The target was a bacterial PIN domain-containing protein: MKILLDTHMLLWALTDDPKLPQKAREIIEQDENDIYYSMISLWEIELKHLLHPLQMMVNAEVVRRYCEEAGLRQLPIHEKHIFTLHTLVRPDHVKPHKDPFDRLLICQAKCENMLFLTHDGLLVDYNEPCVCVV

The starting design was an 80-residue minibinder: RRRRQREGGIRHRLRITAAMYPVIRDPSDETLRAYERALDRAPRTPRVRELSAAYVRLVRAYRSGSITKEEARREFDRLL

The two are predicted to dock like this:
């Protein structure tokens, strides 16, 4: 199965962070799964490094090299991922969600038939089958 | 997609990358020993052999004073 990690899940996996949920660790380490990270996550990481270098002490190029060393596959950005944004809707009565990185990641998973692993419970409200909150 | 290679592959590769990060931040006896342990536990793939040989060379150079702490940090970073 093709698995797309959100940005936090990616960083937790690469650093063996105890915040990585045990269910996510089991999915990531399963032999049948192909684990992907997005160029969108690299963009988010670079911005955090530039804005808050003491909090994000590594830049996106370093993270990419760790991903390659760990055997994670890169998911590039295609225009169809951007065009898919207009299909993401939330019911009127739920909390707003404005994170542009997470919205694009959901669109990538939707377009590429991937399971999107996230720890953010707000994402269930998109009602997208690809969203897997762990 | 050979199950035997993959069964040890991503788990051990994640352990190696997780141990590299503390070394790049601070090459101390503790961080270097943890990285060495991660390499020793991994299947002996060509990449693991390459990393292990580089580890031995860089640790010898650092402990002998041939390179500074900052030079050691850069050289470990270049292994990626």
């Amino acid at each position: 199965m093709k698995i797309l990690l959100d940005t936090h899940m990616l960083l937790w996996a690469l650093t063996d962070d105890p915040k990585l949920p045990q269910k996510a660790r089991e999915i990531i380490e399963q032999d049948e799964n192909d684990i992907y990270y997005s160029m969108i996550s690299l963009w988010e990481i670079e911005l955090k490094h530039l804005l808050h270098p003491l909090q994000m002490m590594v830049n996106a190029e370093v993270v990419r090299r760790y991903c390659e060393e760990a055997g994670l596959r890169q998911l590039p950005i295609h225009e169809k991922h951007i065009f898919t944004l207009h299909t993401l809707v939330r019911p009127d009565h739920v909390k707003p969600h404005k994170d542009p990185f997470d919205r694009l990641l959901i669109c990538q998973a939707k377009c590429e038939n991937m399971l999107f692993l996230t720890h953010d419970g707000l994402l269930v409200d998109y009602n997208e089958p690809c969203v897997c909150v762990v | 997609r050979r199950r035997r290679q993959r069964e040890g592959g991503i788990r051990h590769r994640l352990r190696i990358t997780a141990a590299m990060y503390p070394v790049i931040r601070d090459p101390s006896d503790e961080t270097l020993r943890a990285y060495e342990r991660a390499l020793d536990r991994a299947p002996r793939t060509p990449r693991v052999r390459e990393l292990s040989a580089a580890y031995v060379r860089l640790v010898r150079a650092y402990r002998s004073g041939s390179i500074t702490k900052e030079e050691a940090r850069r050289e470990f970073d270049r292994l990626l």

The site combined a largely nonpolar patch (target Leu14, Ile35, Tyr66 and Ala70) with charged residues such as Asp16, Glu29, Arg65 and Glu69. The binder's second helix lay across it, making contacts from Ile10 to Ile24. Further along, binder Arg47 formed a salt bridge with target Glu69, binder Asp77 formed one with target Arg65, and the binder's terminal Leu80 rested on target Arg65, Tyr66 and Glu69. All structures and binding effects described here were computed, not measured. Each candidate was made from the best design so far, called the parent.

## Candidate 1: E7L+R25K

E7L+R25K gave a large predicted loss and was dropped. In the parent, binder Glu7 sat in a loop without a lasting target contact, and binder Arg25 in helix 2 only grazed target Met57. The candidate could not be placed reliably on the target. Such sparse contacts did not explain the loss, and neither mutation could be singled out.

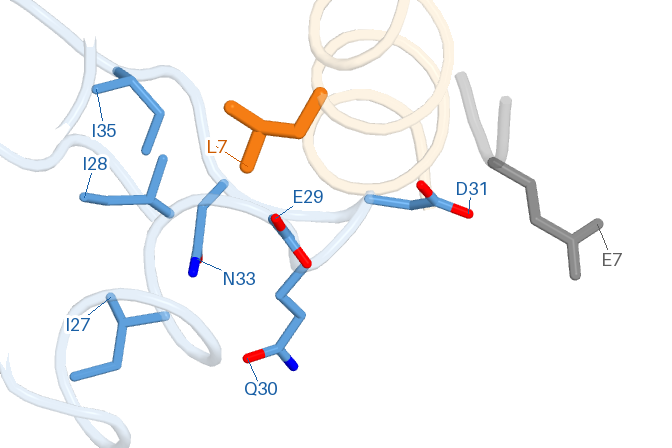
E7L overlaid on the parent's pose near target Glu29, Gln30 and Asp31, with the old side chain gray, the new one orange and target residues blue. Throughout, dashed lines are the polar contacts of just the one model drawn; only those that persist from model to model count as bonds in the text.

## Candidate 2: L14I+Y21W

L14I+Y21W underperformed in silico, so the starting design stayed. Both positions lay in helix 2, where binder Leu14 had touched target Leu14 and Ala70, and binder Tyr21 had met target Thr15, Val58 and Tyr66. No dependable binding mode emerged. Beta-branched isoleucine or bulkier tryptophan may have fitted poorly, but their effects were not separated.

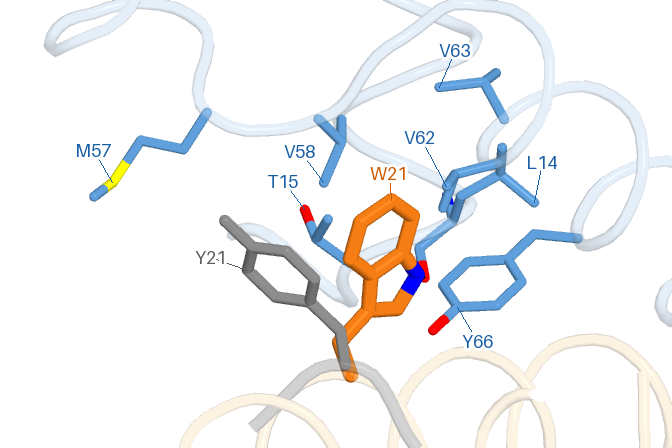
Y21W beside target Thr15, Val58 and Tyr66.

## Candidate 3: G9I+I10R

G9I+I10R was favored by the calculation and became the parent. Early in helix 2, binder Ile10 had leaned on target Glu29 and Ile35. Arg10 lay against target Ile28 and Ile35 and hydrogen-bonded to the backbone of Ile28, Gln30 and Asn33. The backbones of binder Arg10 and Ile9 also bonded to target Asp31, whereas Gly9 had lacked a stable partner.

Arginine plausibly suited this spot because its long chain can deliver hydrogen-bond donors to exposed carbonyls. Elsewhere, binder Thr17 shifted from target Glu69 and Ala70 to Tyr66, and binder Leu14 lost touch with target Leu14.

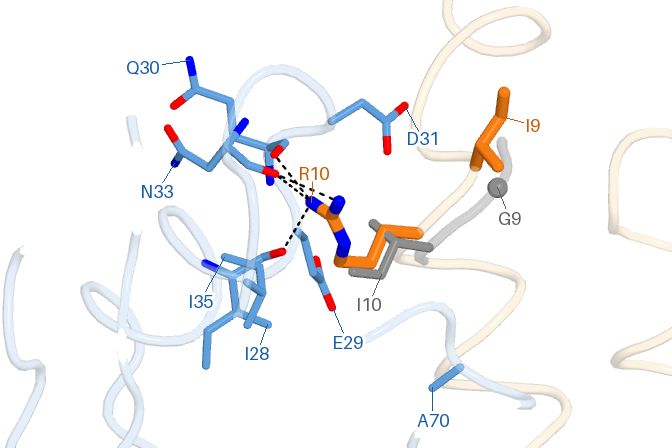
G9I+I10R with target Ile28, Gln30, Asp31, Asn33 and Ile35.

## Candidate 4: T17V+L80M

T17V+L80M produced a predicted gain and was carried forward. In helix 2, binder Thr17 had touched only target Tyr66, while Val17 reached Glu69 and Ala70 as well. The contact between binder Leu14 and target Leu14 returned, and binder Met80 kept leucine's partners. Valine replaces threonine's hydroxyl with a methyl, which probably suited the nonpolar patch, although either mutation could have supplied the gain.

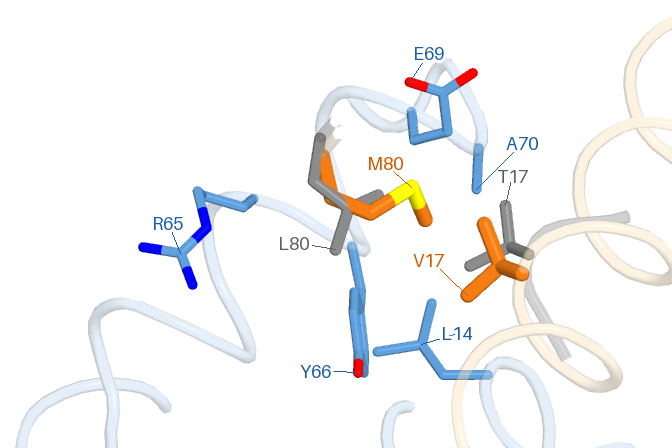
T17V+L80M against target Arg65, Tyr66, Glu69 and Ala70.

## Candidate 5: E7Y

The calculation strongly disfavored E7Y, and the parent stood. Binder Glu7 had merely brushed target Asp31, yet with tyrosine the binder had no convincing placement. Both candidates that replaced this glutamate fared badly, which hinted at a role in the loop's shape or charge. Direct contacts offered no explanation.

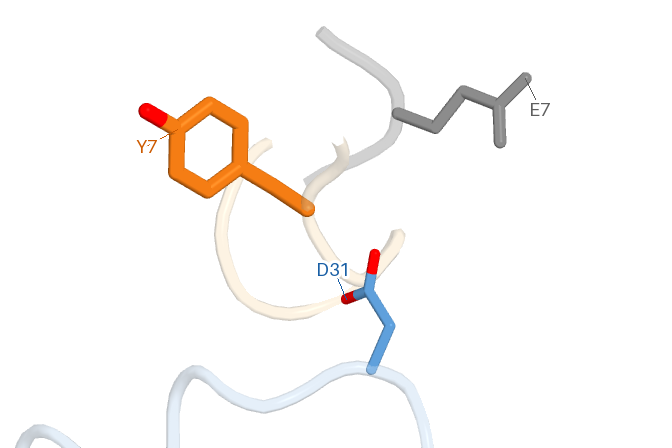
E7Y laid onto the parent's pose near target Asp31.

## Candidate 6: V17S

V17S brought a large predicted loss and was discarded. Binder Val17 had nestled against target Tyr66, Glu69 and Ala70, and the complex with serine could not be modelled with confidence. Serine is smaller and polar, so it likely left this patch poorly covered. That reading fitted the earlier threonine, which had a hydroxyl but still offered a methyl for packing.

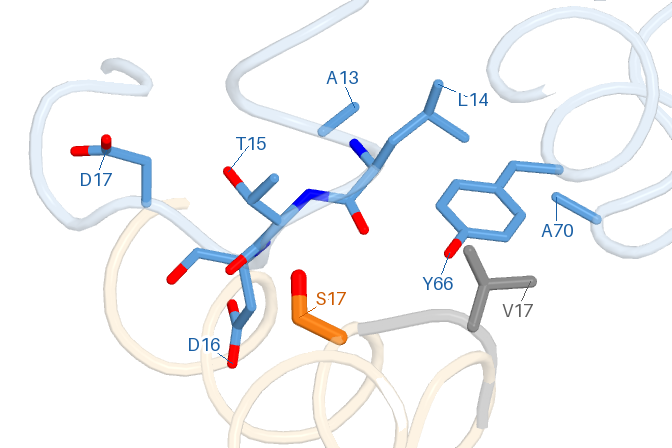
V17S superimposed on the parent's pose, with target Leu14, Tyr66 and Ala70.

## Candidate 7: G8N+M80K

G8N+M80K fell far below the parent in silico and was not kept. Binder Gly8, in the loop before helix 2, had lightly touched target Asp31, while binder Met80 had covered target Arg65, Tyr66 and Glu69. The new arrangement was too uncertain to interpret. Asparagine may have restricted the loop, or lysine may have put an unwelcome positive charge beside target Arg65.

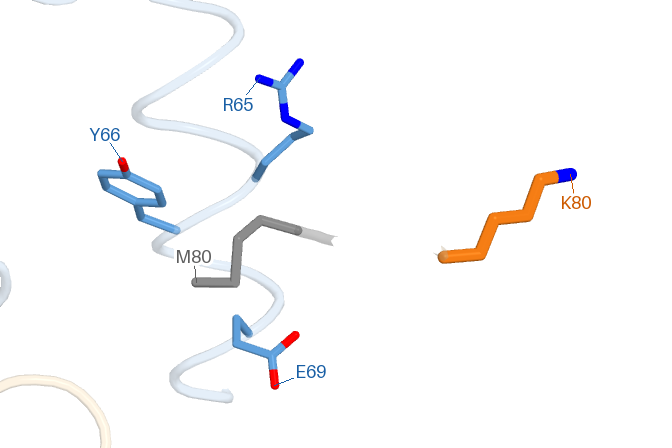
M80K on the parent's pose beside target Arg65, Tyr66 and Glu69.

## Candidate 8: M80F

M80F outperformed the parent in silico and replaced it. At the binder's C terminus, Phe80 kept methionine's contacts with target Tyr66 and Glu69 but gave up the one with Arg65. The benefit therefore seemed to come from a better fit, perhaps because a rigid aromatic ring sat well against the tyrosine ring and the nonpolar stem of the glutamate.

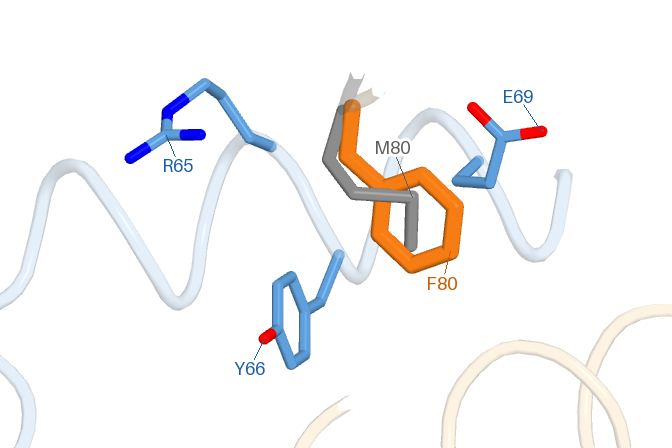
M80F with target Arg65, Tyr66 and Glu69.

## Candidate 9: R10I

R10I, a return to the starting residue, gave a predicted loss, so arginine stayed. Binder Ile10 touched only target Ile35, without the hydrogen bonds to Ile28, Gln30, Asp31 and Asn33. Because binder Ile9 remained, this comparison isolated the value of Arg10 and suggested that its polar network mattered. Ile9's own contribution stayed unknown.

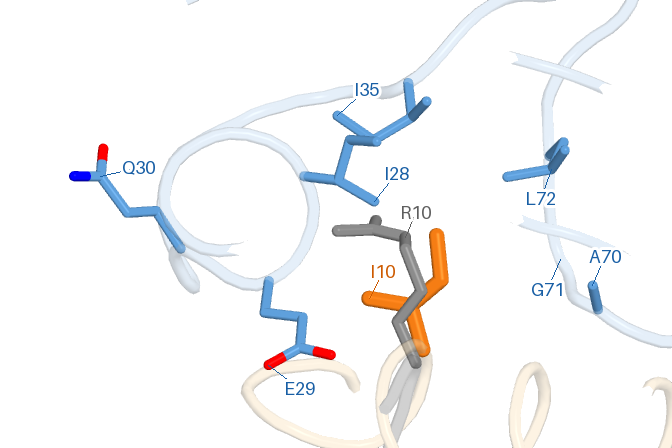
R10I near target Ile28, Gln30 and Ile35.

## Candidate 10: A18G+I24V

A18G+I24V was heavily disfavored by the calculation and set aside. Binder Ala18 had sat against target Thr15 and Asp16, with a main-chain hydrogen bond to target Leu14, while binder Ile24 had scarcely reached target Tyr66. No trustworthy complex resulted. Glycine removes a packing methyl and tends to destabilize helices, but valine could also have disturbed helix 2.

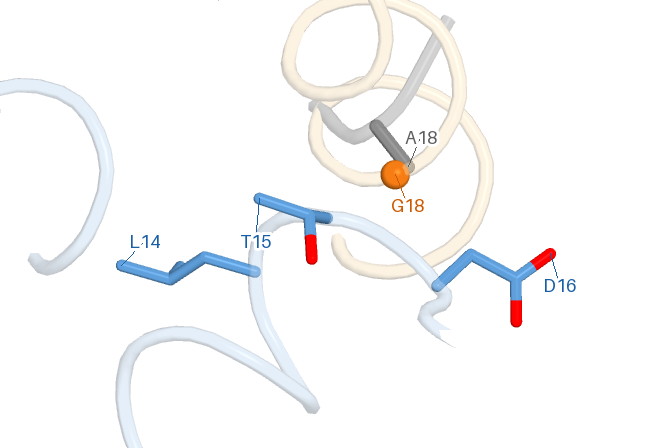
A18G beside target Leu14, Thr15 and Asp16.

## Candidate 11: R11K

R11K underperformed in silico, leaving the parent unchanged. In helix 2, binder Lys11 touched target Glu29 just as arginine had, so the differences lay elsewhere. Binder Arg15 stopped packing against target Asp16 and moved away from the like-charged target Arg25. Binder Asp77 lost its backbone hydrogen bond to target Arg65, while binder Arg47 gained packing with target Glu69. The shorter side chain may have subtly changed how the binder was seated.

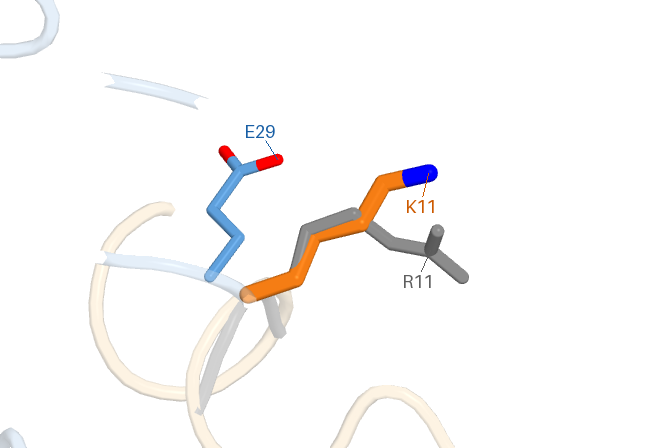
R11K next to target Glu29.

## Candidate 12: A18G+D77N

A18G+D77N led to a predicted loss and was rejected. Binder Gly18 retained the main-chain bond to target Leu14 but no longer touched Thr15 or Asp16. In helix 5, binder Asn77 kept the backbone bond to target Arg65 but, being neutral, lost the salt bridge. Either could have been costly. Binder Arg15 also lost its packing with target Asp16, and new contacts from binder Val17 to target Leu14 and binder Tyr21 to target Thr15 evidently did not compensate.

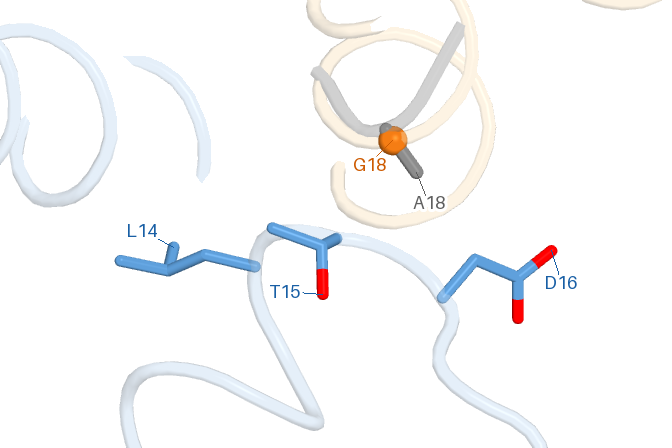
A18G with target Leu14, Thr15 and Asp16.

## Candidate 13: A18G+Y35I

With A18G+Y35I the predicted loss was large, and the parent was retained. The binder's position became uncertain, so the fate of its contacts with target Leu14, Thr15 and Asp16 could not be followed. Binder Tyr35 in helix 3 had made no persistent target contact. Replacing it may have weakened the binder's own fold, adding to any cost of glycine in helix 2.

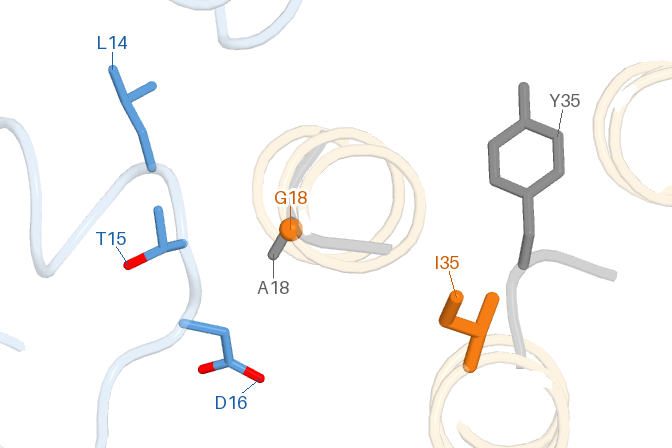
A18G+Y35I shown with target Leu14, Thr15 and Asp16.

## Candidate 14: Q5D+A18G

Q5D+A18G underperformed by a wide margin in silico and went no further. Binder Gln5 in helix 1 had no regular partner on the target, and the candidate yielded no reliable complex. Every candidate carrying Gly18 had now lost, which implicated the missing methyl or a looser helix. Still, A18G never appeared alone, so its share remained an inference.

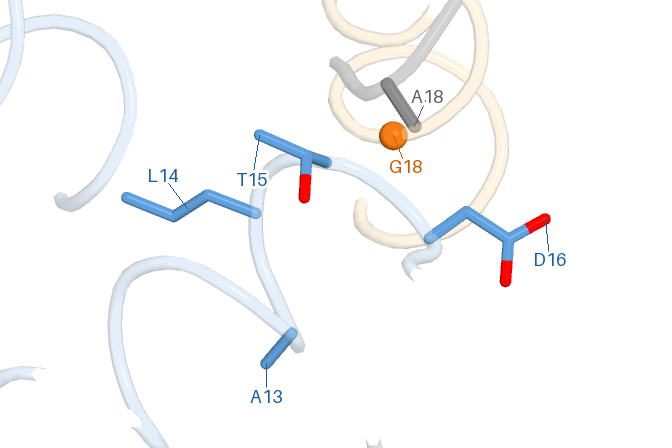
A18G near target Ala13, Leu14, Thr15 and Asp16.

## Candidate 15: R15Y

R15Y was strongly disfavored by the calculation and was not adopted. From helix 2, binder Arg15 had formed salt bridges with target Asp16 and Glu29, despite lying close to target Arg25. With tyrosine, no credible binding geometry was found. A neutral ring could not replace those charge pairs, which probably outweighed the nearby repulsion.

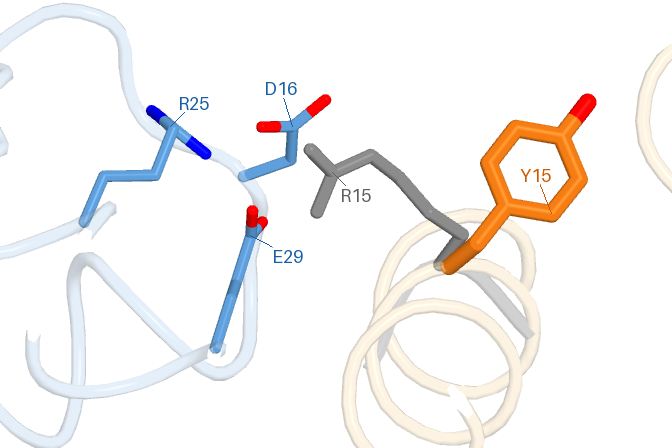
R15Y among target Asp16, Arg25 and Glu29.

## Candidate 16: R10G

R10G caused a large predicted loss, and the parent held. Glycine removed the side chain that had engaged target Ile28, Gln30, Asn33 and Ile35, and the binder's placement was no longer dependable. Isoleucine had cost less here, perhaps because it still touched target Ile35 and supported the helix better.

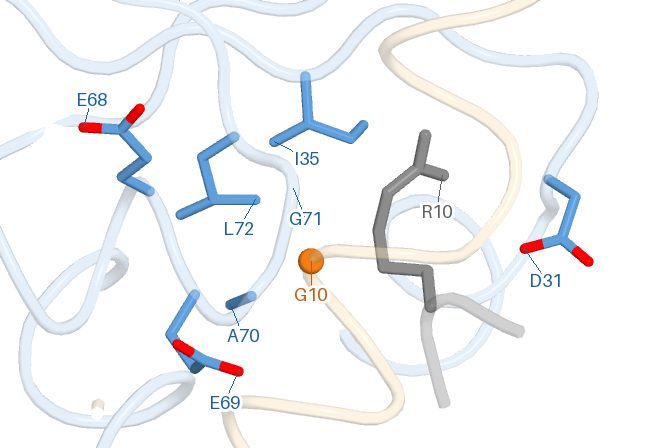
R10G overlaid on the parent's pose, with target Asp31, Ile35 and Ala70.

## Candidate 17: R11K+F80M

The calculation disfavored R11K+F80M, so neither mutation was kept. Binder Lys11 still met target Glu29, and binder Met80 still met target Tyr66 and Glu69. However, binder Arg15 lost its packing with target Asp16, and the backbone bonds from binder Ala18 to target Leu14 and binder Asp77 to target Arg65 disappeared. The result agreed with the earlier single mutations, which favored arginine at 11 and phenylalanine at 80.

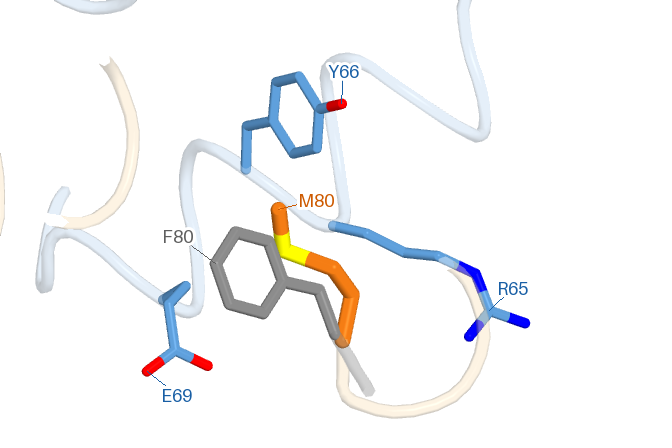
F80M beside target Arg65, Tyr66 and Glu69.

## What the predictions favored

The best design overall was candidate 8: RRRRQREGIRRHRLRIVAAMYPVIRDPSDETLRAYERALDRAPRTPRVRELSAAYVRLVRAYRSGSITKEEARREFDRLF

It carried G9I+I10R+T17V+L80F, far outperformed the starting design in silico, and had a confidently predicted interface.

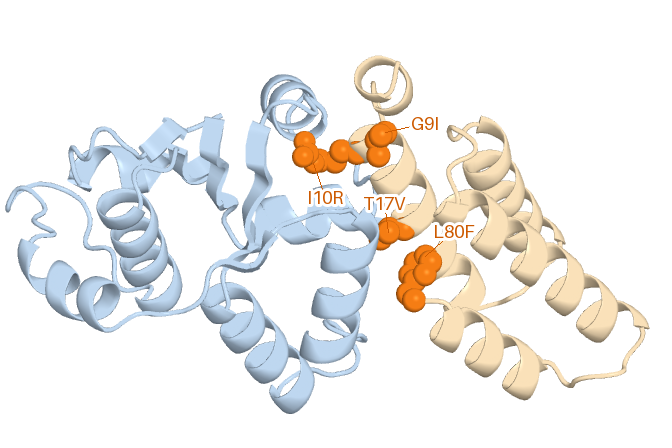
The final complex, with the target pale blue, the binder pale orange and side chains that differ from the start as orange spheres.

The predictions favored a helix with polar anchors beside compact nonpolar packing. Binder position 10 did best with arginine, which bonded to the target backbone at Ile28, Gln30 and Asn33. Arginine was also preferred at 15, between target Asp16 and Glu29, and at 11, where even lysine fell short. Valine at 17 and phenylalanine at 80 suited the surface around target Tyr66 and Glu69.

Binder Leu14, Ala18, Tyr21 and Asp77 looked worth keeping, although they were changed only in paired mutations. Binder Arg13 and Arg47 also engaged the target around Glu69 but were never varied.

The calculation argued against a small polar residue at 17, against giving up the arginines at 10, 11 and 15, and, less directly, against glycine at 18 or lysine at 80. It also disfavored replacing binder Glu7, so a position with little target contact was not necessarily free to change.